# Mutating a nanobody against ribosomal protein uL22

The target was bacterial uL22, a protein of the large ribosomal subunit: MEAKAVAKHVRISARKARLVANEVRGYGYQEAMDILKFTNKKASDMIIDLLNSAVSNAIQVNENVNPQDLFISKIYVDDGPIMKRYRPRARGRASRIRKRLSHITLVLSDKAKETEGK

The starting binder was a 125-residue nanobody: EVQLQASGGGFVQPGGSLRLSCAASGYTSDFLEMGWFRQAPGKEREFVSAIRIRLIPRTYYADSVKGRFTISRDNSKNTVYLQMNSLRAEDTATYYCAPRKISTSNFRAEWFDYWGQGTQVTVSS

Computed backbone of the complex, before any changes:
């Protein structure tokens, strides 16, 4: 079985998100959570939320699934739009900043389905 | 083609030390961890130690070797080391290294692939 979760318009660059995504690809649910909690990076919290969403989706698909039997079979980051922002400053000045957005996709699979791919 | 080979074994007295190396040829970027296993005659392959081969390091040890063995990795090479200190007769075995592409909550040998020939470690008076 597979369960998918997508986070769109996440406020992080794709490059920064991929660094963390690459650390947990192929890991079981609990091991991935341990790695993400150890990794004190902005993307870690985002991917934790996404992982928990994917687990909830897996339970919706199959109420008998044990989350401890799931692993991250796919995780990838797409570039999103660039968000233009203006930051007010003292003395009536403003500065322009650009914020990159990303889309993160995470897929959970059970171990039996992935046995051939080890 | 990916090949992994353990080396550095030998004959050593109890209390002695050895350093094993695991070199990979034909690198693949989808390996998550490198593991050390050992097999004594008449016994099943048992987990010894593992290390993440990603940016964020983590190490894992079987209870039987904690405090005596240290796994490490050369960041510039596809080489993993196992420093074995305070060796005992029970550590006598053929030692193997192998990677895995899927990490689970346990270190069963069935999750590891690309097994090489191994290297013999003999601890005897």

The site on uL22 comprised helical residues (E23, Q30, E31, D34, I35, D69), F71 on a strand, and the loop segments R25 to G28 and D110 to A112. Numbering runs sequentially along each chain and follows no antibody scheme. Every structure and binding outcome here was computed, and nothing was measured. Each variant was made from the best design so far.

1. S103A, in CDR3, seemed to help predicted binding. The starting nanobody had no reliable placement on uL22, but now its A103 lay against target Y27 and made main-chain hydrogen bonds with the backbone of target G26 and G28. Removing the serine hydroxyl probably made this residue easier to bury beside the aromatic ring, letting the backbones pair. This became the best design so far.

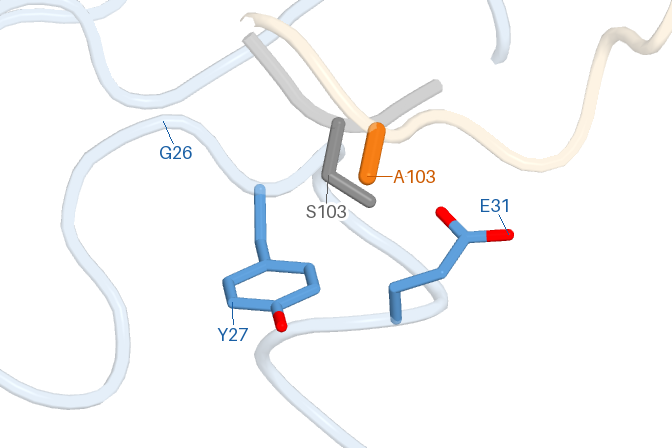
S103A near target G26, Y27 and E31, with the old side chain in gray, the new one in orange and target residues in blue. These views use one predicted model apiece and draw its polar contacts as dashes; the discussion ignores those that don't recur across predictions.

2. The L32Y variant, in CDR1, was predicted to bind far worse and was dropped. Binder L32 had rested on target G26 and Y27, and with tyrosine there was no convincing docking. A glycine leaves the target's backbone open to close approach, and a longer, rigid ring may not have fitted where leucine did.

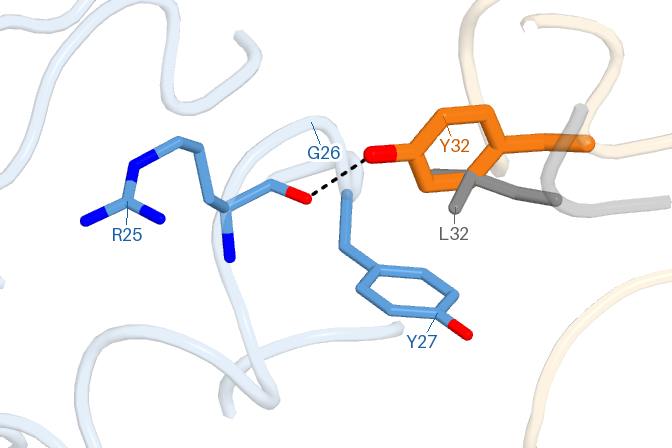
L32Y beside target R25, G26 and Y27.

3. A103E with T104N sharply reduced predicted affinity. Binder A103 had paired with the target loop while T104 leaned on target G28, and after the change the complex could not be placed with confidence. A carboxylate near target E31 could have been repelled, or the threonine methyl could have been missed, but the two effects could not be separated.

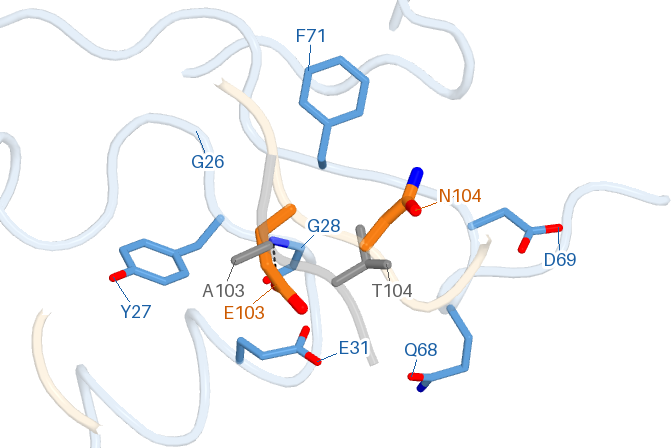
A103E and T104N with target G26 to G28, E31, Q68, D69 and F71.

4. With L32Q, the modelled association deteriorated badly. The leucine's contact with target G26 and Y27 gave way to an uncertain binding mode. Glutamine is close to leucine in bulk, so the likelier problem was polarity: an amide is costly to bury without hydrogen-bonding partners.

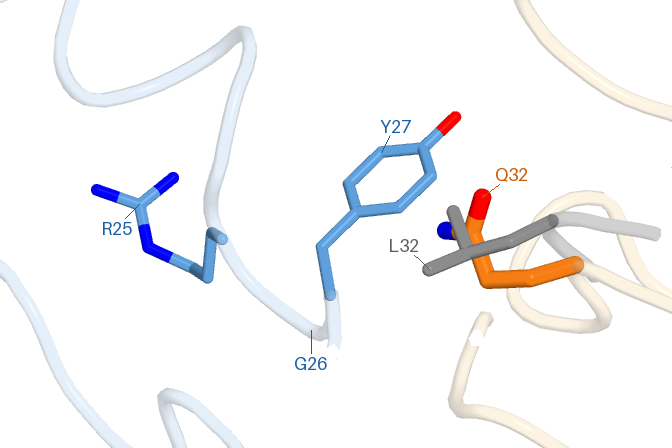
L32Q next to target R25, G26 and Y27.

5. Once L32G was introduced, the predicted interaction weakened greatly. Glycine left no side chain to cover target G26 and Y27, and again no dependable complex emerged. Taken with the tyrosine and glutamine results, this suggested that the patch needed a medium-sized nonpolar partner, although glycine may also have loosened CDR1. L32 stayed.

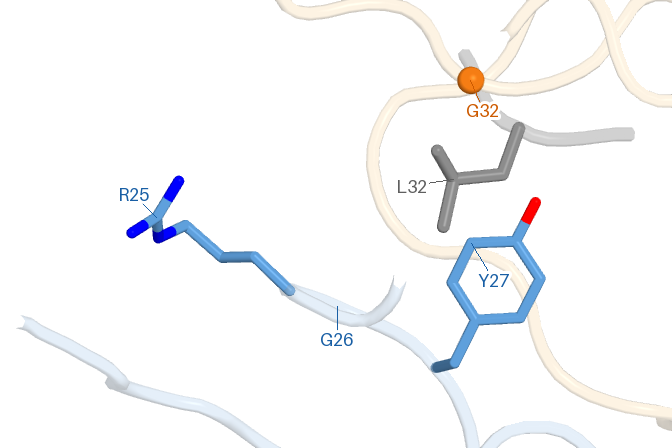
L32G with the target loop residues R25, G26 and Y27.

6. In the S105K and W111Q variant, predicted recognition was about equal to that of the best design so far. Binder K105 kept the serine's backbone hydrogen bond to target E31. Binder W111 had covered target D69, F71 and K111, whereas glutamine found no lasting partner. Elsewhere, binder E33 gained packing and a hydrogen bond with target Y27, and binder R52 bonded to the backbone of target E23, perhaps offsetting the loss. Neither mutation was carried forward.

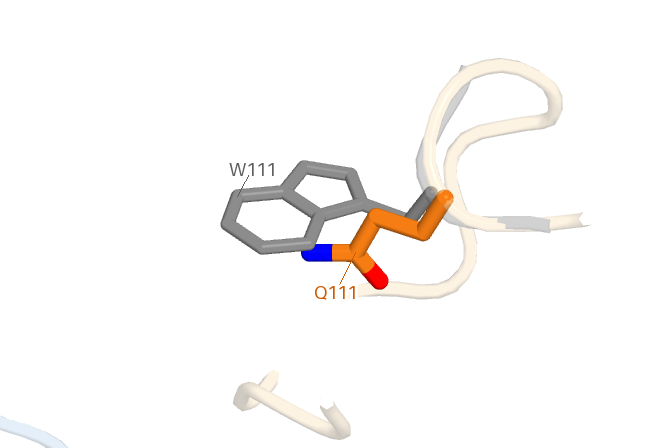
W111Q, with the old binder laid onto the new pose and no target residue near enough to draw.

7. A103I seemed to hurt predicted binding severely. Alanine had sat against target Y27 with its backbone bonded to G26 and G28, but the isoleucine variant had no well-defined position on the target. Isoleucine branches right next to the main chain, and bulk there plausibly obstructed the close approach that backbone pairing requires.

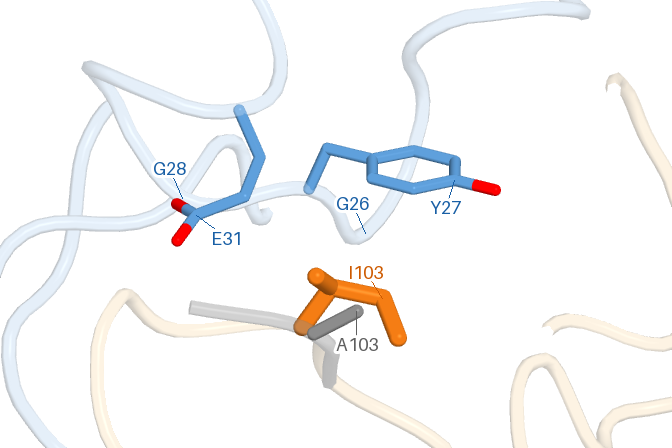
A103I among target G26, Y27, G28 and E31.

8. The R58K variant, in CDR2, was a keeper, predicted to bind better. Lysine preserved the salt bridge that arginine had made with target D34, and a further one appeared between binder R54 and target E23. The more compact charged group may have let CDR2 settle better on this acidic surface, though the contact at position 58 did not itself explain the gain. The best design so far now carried S103A and R58K.

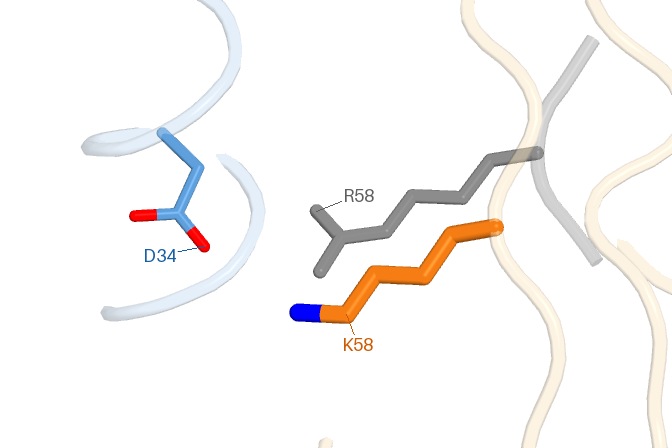
R58K opposite target D34.

9. R54S with S105F strongly lowered the computed affinity. Serine gave up the salt bridge to target E23 and only grazed Y27. Binder S105 had hydrogen-bonded to target E31 through both backbone and side chain and had touched target Q68, while phenylalanine merely lay against E31. The nanobody shifted, its R52 pairing with target E31 as its I56 left target I35 and its T104 left target G28. Either mutation could have driven this rearrangement.

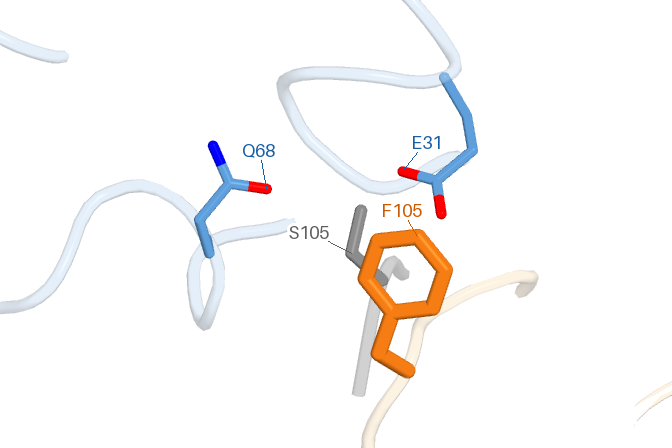
S105F near target E31 and Q68.

10. With I56R, the predicted association fell off steeply. Binder I56 had nestled against target I35 and F38, but arginine only brushed F38. A new contact between binder W111 and target D110 did not make up for it. Despite the acidic residues nearby, this spot was hydrophobic, and a long charged side chain was probably a poor cover for it.

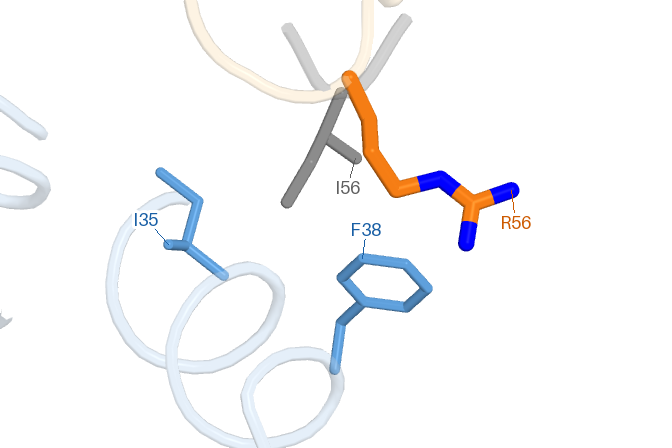
I56R beside target I35 and F38.

11. Once I56L and S105D were introduced, the modelled interaction weakened. Leucine stayed on target I35 but exchanged F38 for E31. Aspartate lost the serine's hydrogen bonds and put a negative charge close to that same glutamate. Binder R52 gained a salt bridge to target E31, and binder L55 reached target Y27 and I35. However, the salt bridges to target E23 and D34 disappeared, as did the contact of binder T104 with target G28. Charge repulsion was a reasonable suspect, though the leucine may have contributed.

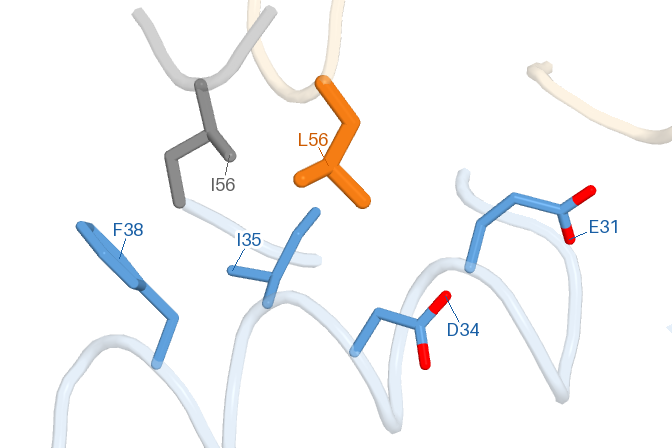
I56L with target E31, D34, I35 and F38.

12. In the R52M and S105G variant, predicted recognition improved over the best design so far. Binder R52 had lain on target Y27, and methionine covered both Y27 and E31. Glycine retained the backbone hydrogen bond to E31 while giving up the serine's other contacts. Binder L55 gained packing on target E23 and I35, and binder I56 on target D34, although the salt bridge from binder R54 to target E23 was lost. Closer packing across CDR2 may have outweighed the polar losses. Both mutations were carried forward, their separate contributions unknown.

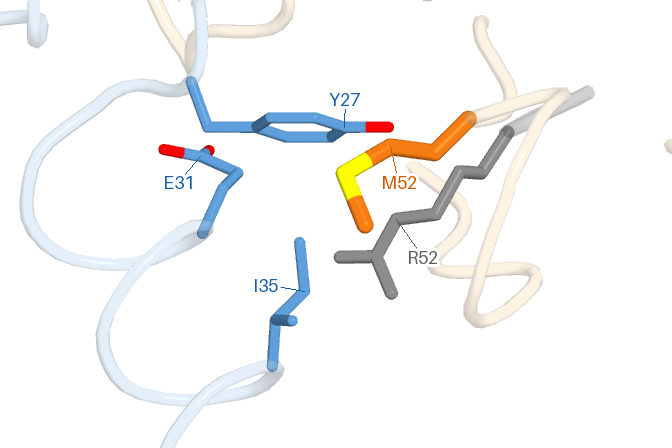
R52M near target Y27, E31 and I35.

13. I56W appeared to hurt computed binding. Tryptophan kept the isoleucine's contacts with target D34 and I35 and added F38, yet binder L55 came off target E23 and the framework residue Y60 no longer lay against target E31. The large ring may have propped its neighbours away from the surface, so that a local gain cost packing elsewhere.

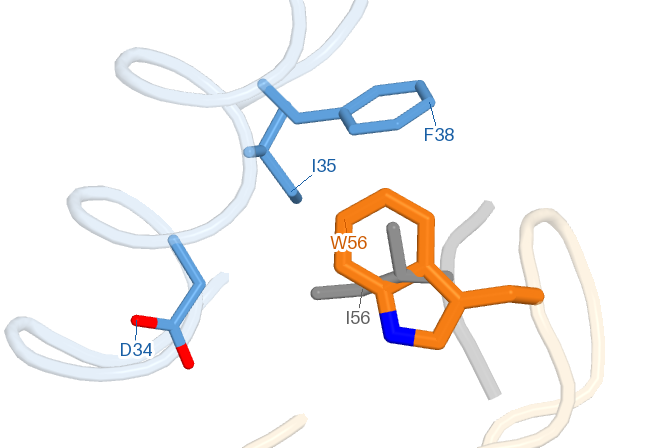
I56W alongside target D34, I35 and F38.

14. The I102F and A103K variant was expected to bind worse and was dropped. Binder I102 had spanned target G26, F71 and A112, whereas phenylalanine reached only F71. Binder K103 kept the backbone pairing and lay along target Y27 and E31, so an unbranched long chain could apparently be accommodated here. Binder L55 moved from target E23 and I35 to F38, binder K58 gained a salt bridge with target E31, and binder G105 switched its hydrogen bond from E31 to the backbone of target Q68. The loss could not be assigned to either mutation alone.

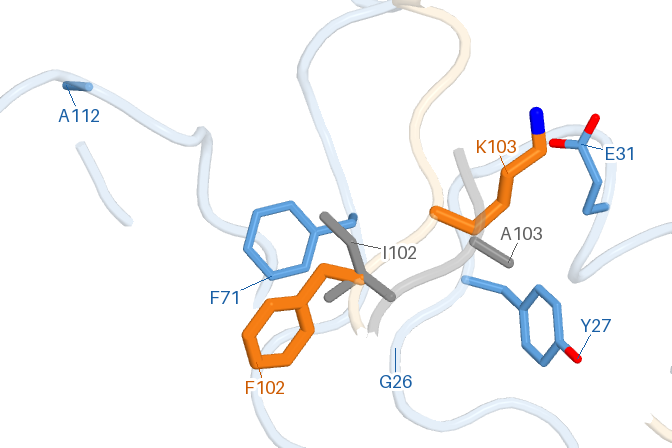
I102F and A103K with target G26, Y27, E31, F71 and A112.

15. W111Y reduced the predicted affinity. The binder's tryptophan had spread across target F71, D110, K111 and A112, and tyrosine retained only A112. The smaller ring presumably could not bridge the strand and the loop, and no new contacts arose elsewhere to compensate.

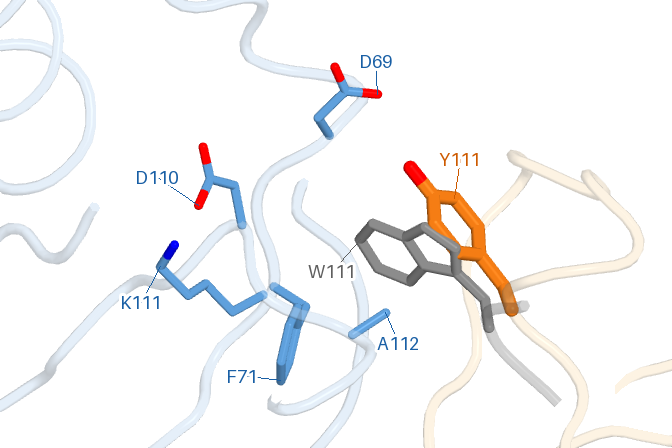
W111Y near target D69, F71, D110, K111 and A112.

16. With I56W and I102L, the modelled association deteriorated. Leucine reproduced the contacts of binder I102 with target G26, F71 and A112, while tryptophan left target D34 and I35 for F38. Binder K58 gained a salt bridge to target E31, but binder L55, Y60 and W111 lost their packing on target E23, E31 and K111, respectively. Since I56W had already done worse alone, it was the likelier cause, and the effect of I102L remained unclear.

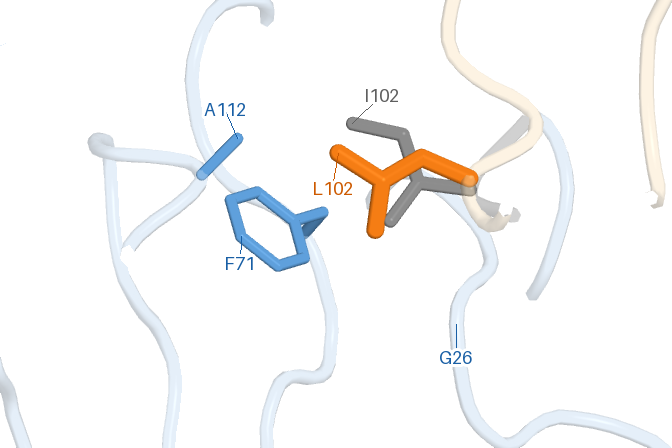
I102L among target G26, F71 and A112.

17. Once L55P and W111L were introduced, the predicted interaction persisted at about the same strength. Binder L55 had touched target E23, Y27 and I35, and proline kept only I35. Leucine at 111 skimmed target A112 and K113 in place of the tryptophan's broad contact. Binder M52 now reached target I35, and the backbone of binder R54 bonded to target Y27, which may have balanced these losses. Neither mutation was kept.

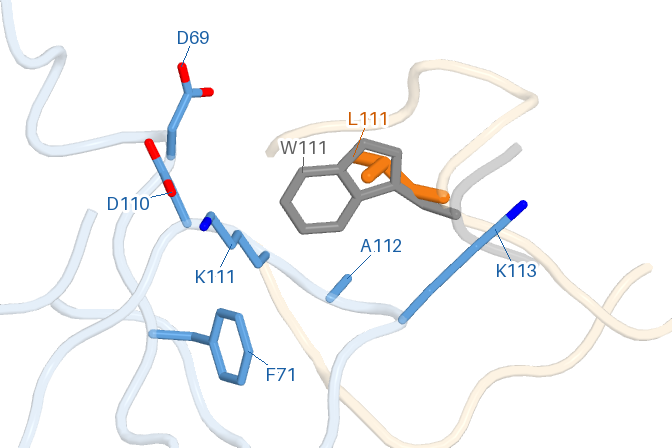
W111L with target D69, F71 and D110 to K113.

The best design overall was variant 12, which carried R52M, R58K, S103A and S105G. It had a confidently modelled interface and was predicted to bind far better than the starting nanobody.

Its sequence was: EVQLQASGGGFVQPGGSLRLSCAASGYTSDFLEMGWFRQAPGKEREFVSAIMIRLIPKTYYADSVKGRFTISRDNSKNTVYLQMNSLRAEDTATYYCAPRKIATGNFRAEWFDYWGQGTQVTVSS

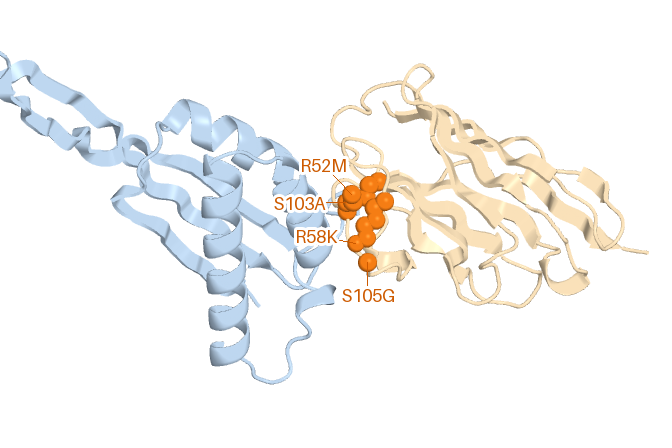
The whole final complex, with uL22 in pale blue, the nanobody in pale orange and the side chains that differ from the start as orange spheres.

The predictions favored a binder built around the target's G26 to G28 loop. Alanine at binder position 103 allowed backbone pairing there, with L32, I102 and T104 packed around it and I102 also reaching target F71 and A112. Serine or isoleucine at 103, and aromatic, polar or absent side chains at 32, left no reliable complex.

Along the target helix bearing E31, D34 and I35, they favored moderately sized nonpolar side chains at binder positions 52, 55 and 56, with lysine at 58 to pair with target D34. Arginine and tryptophan were both unfavorable at 56. Target E31 took hydrogen bonds from binder Y60 and the backbone of G105, and target D69 from binder N106. Glycine at 105 was favored together with M52, while aspartate and phenylalanine there looked worth avoiding, though each was tested only alongside another mutation.

At the edge of the site, the predictions preferred tryptophan to tyrosine at binder position 111 for covering target F71 and D110 to A112. That contact was more negotiable than those on the central loop, but predicted binding held without it only when a second mutation was present and new contacts formed elsewhere.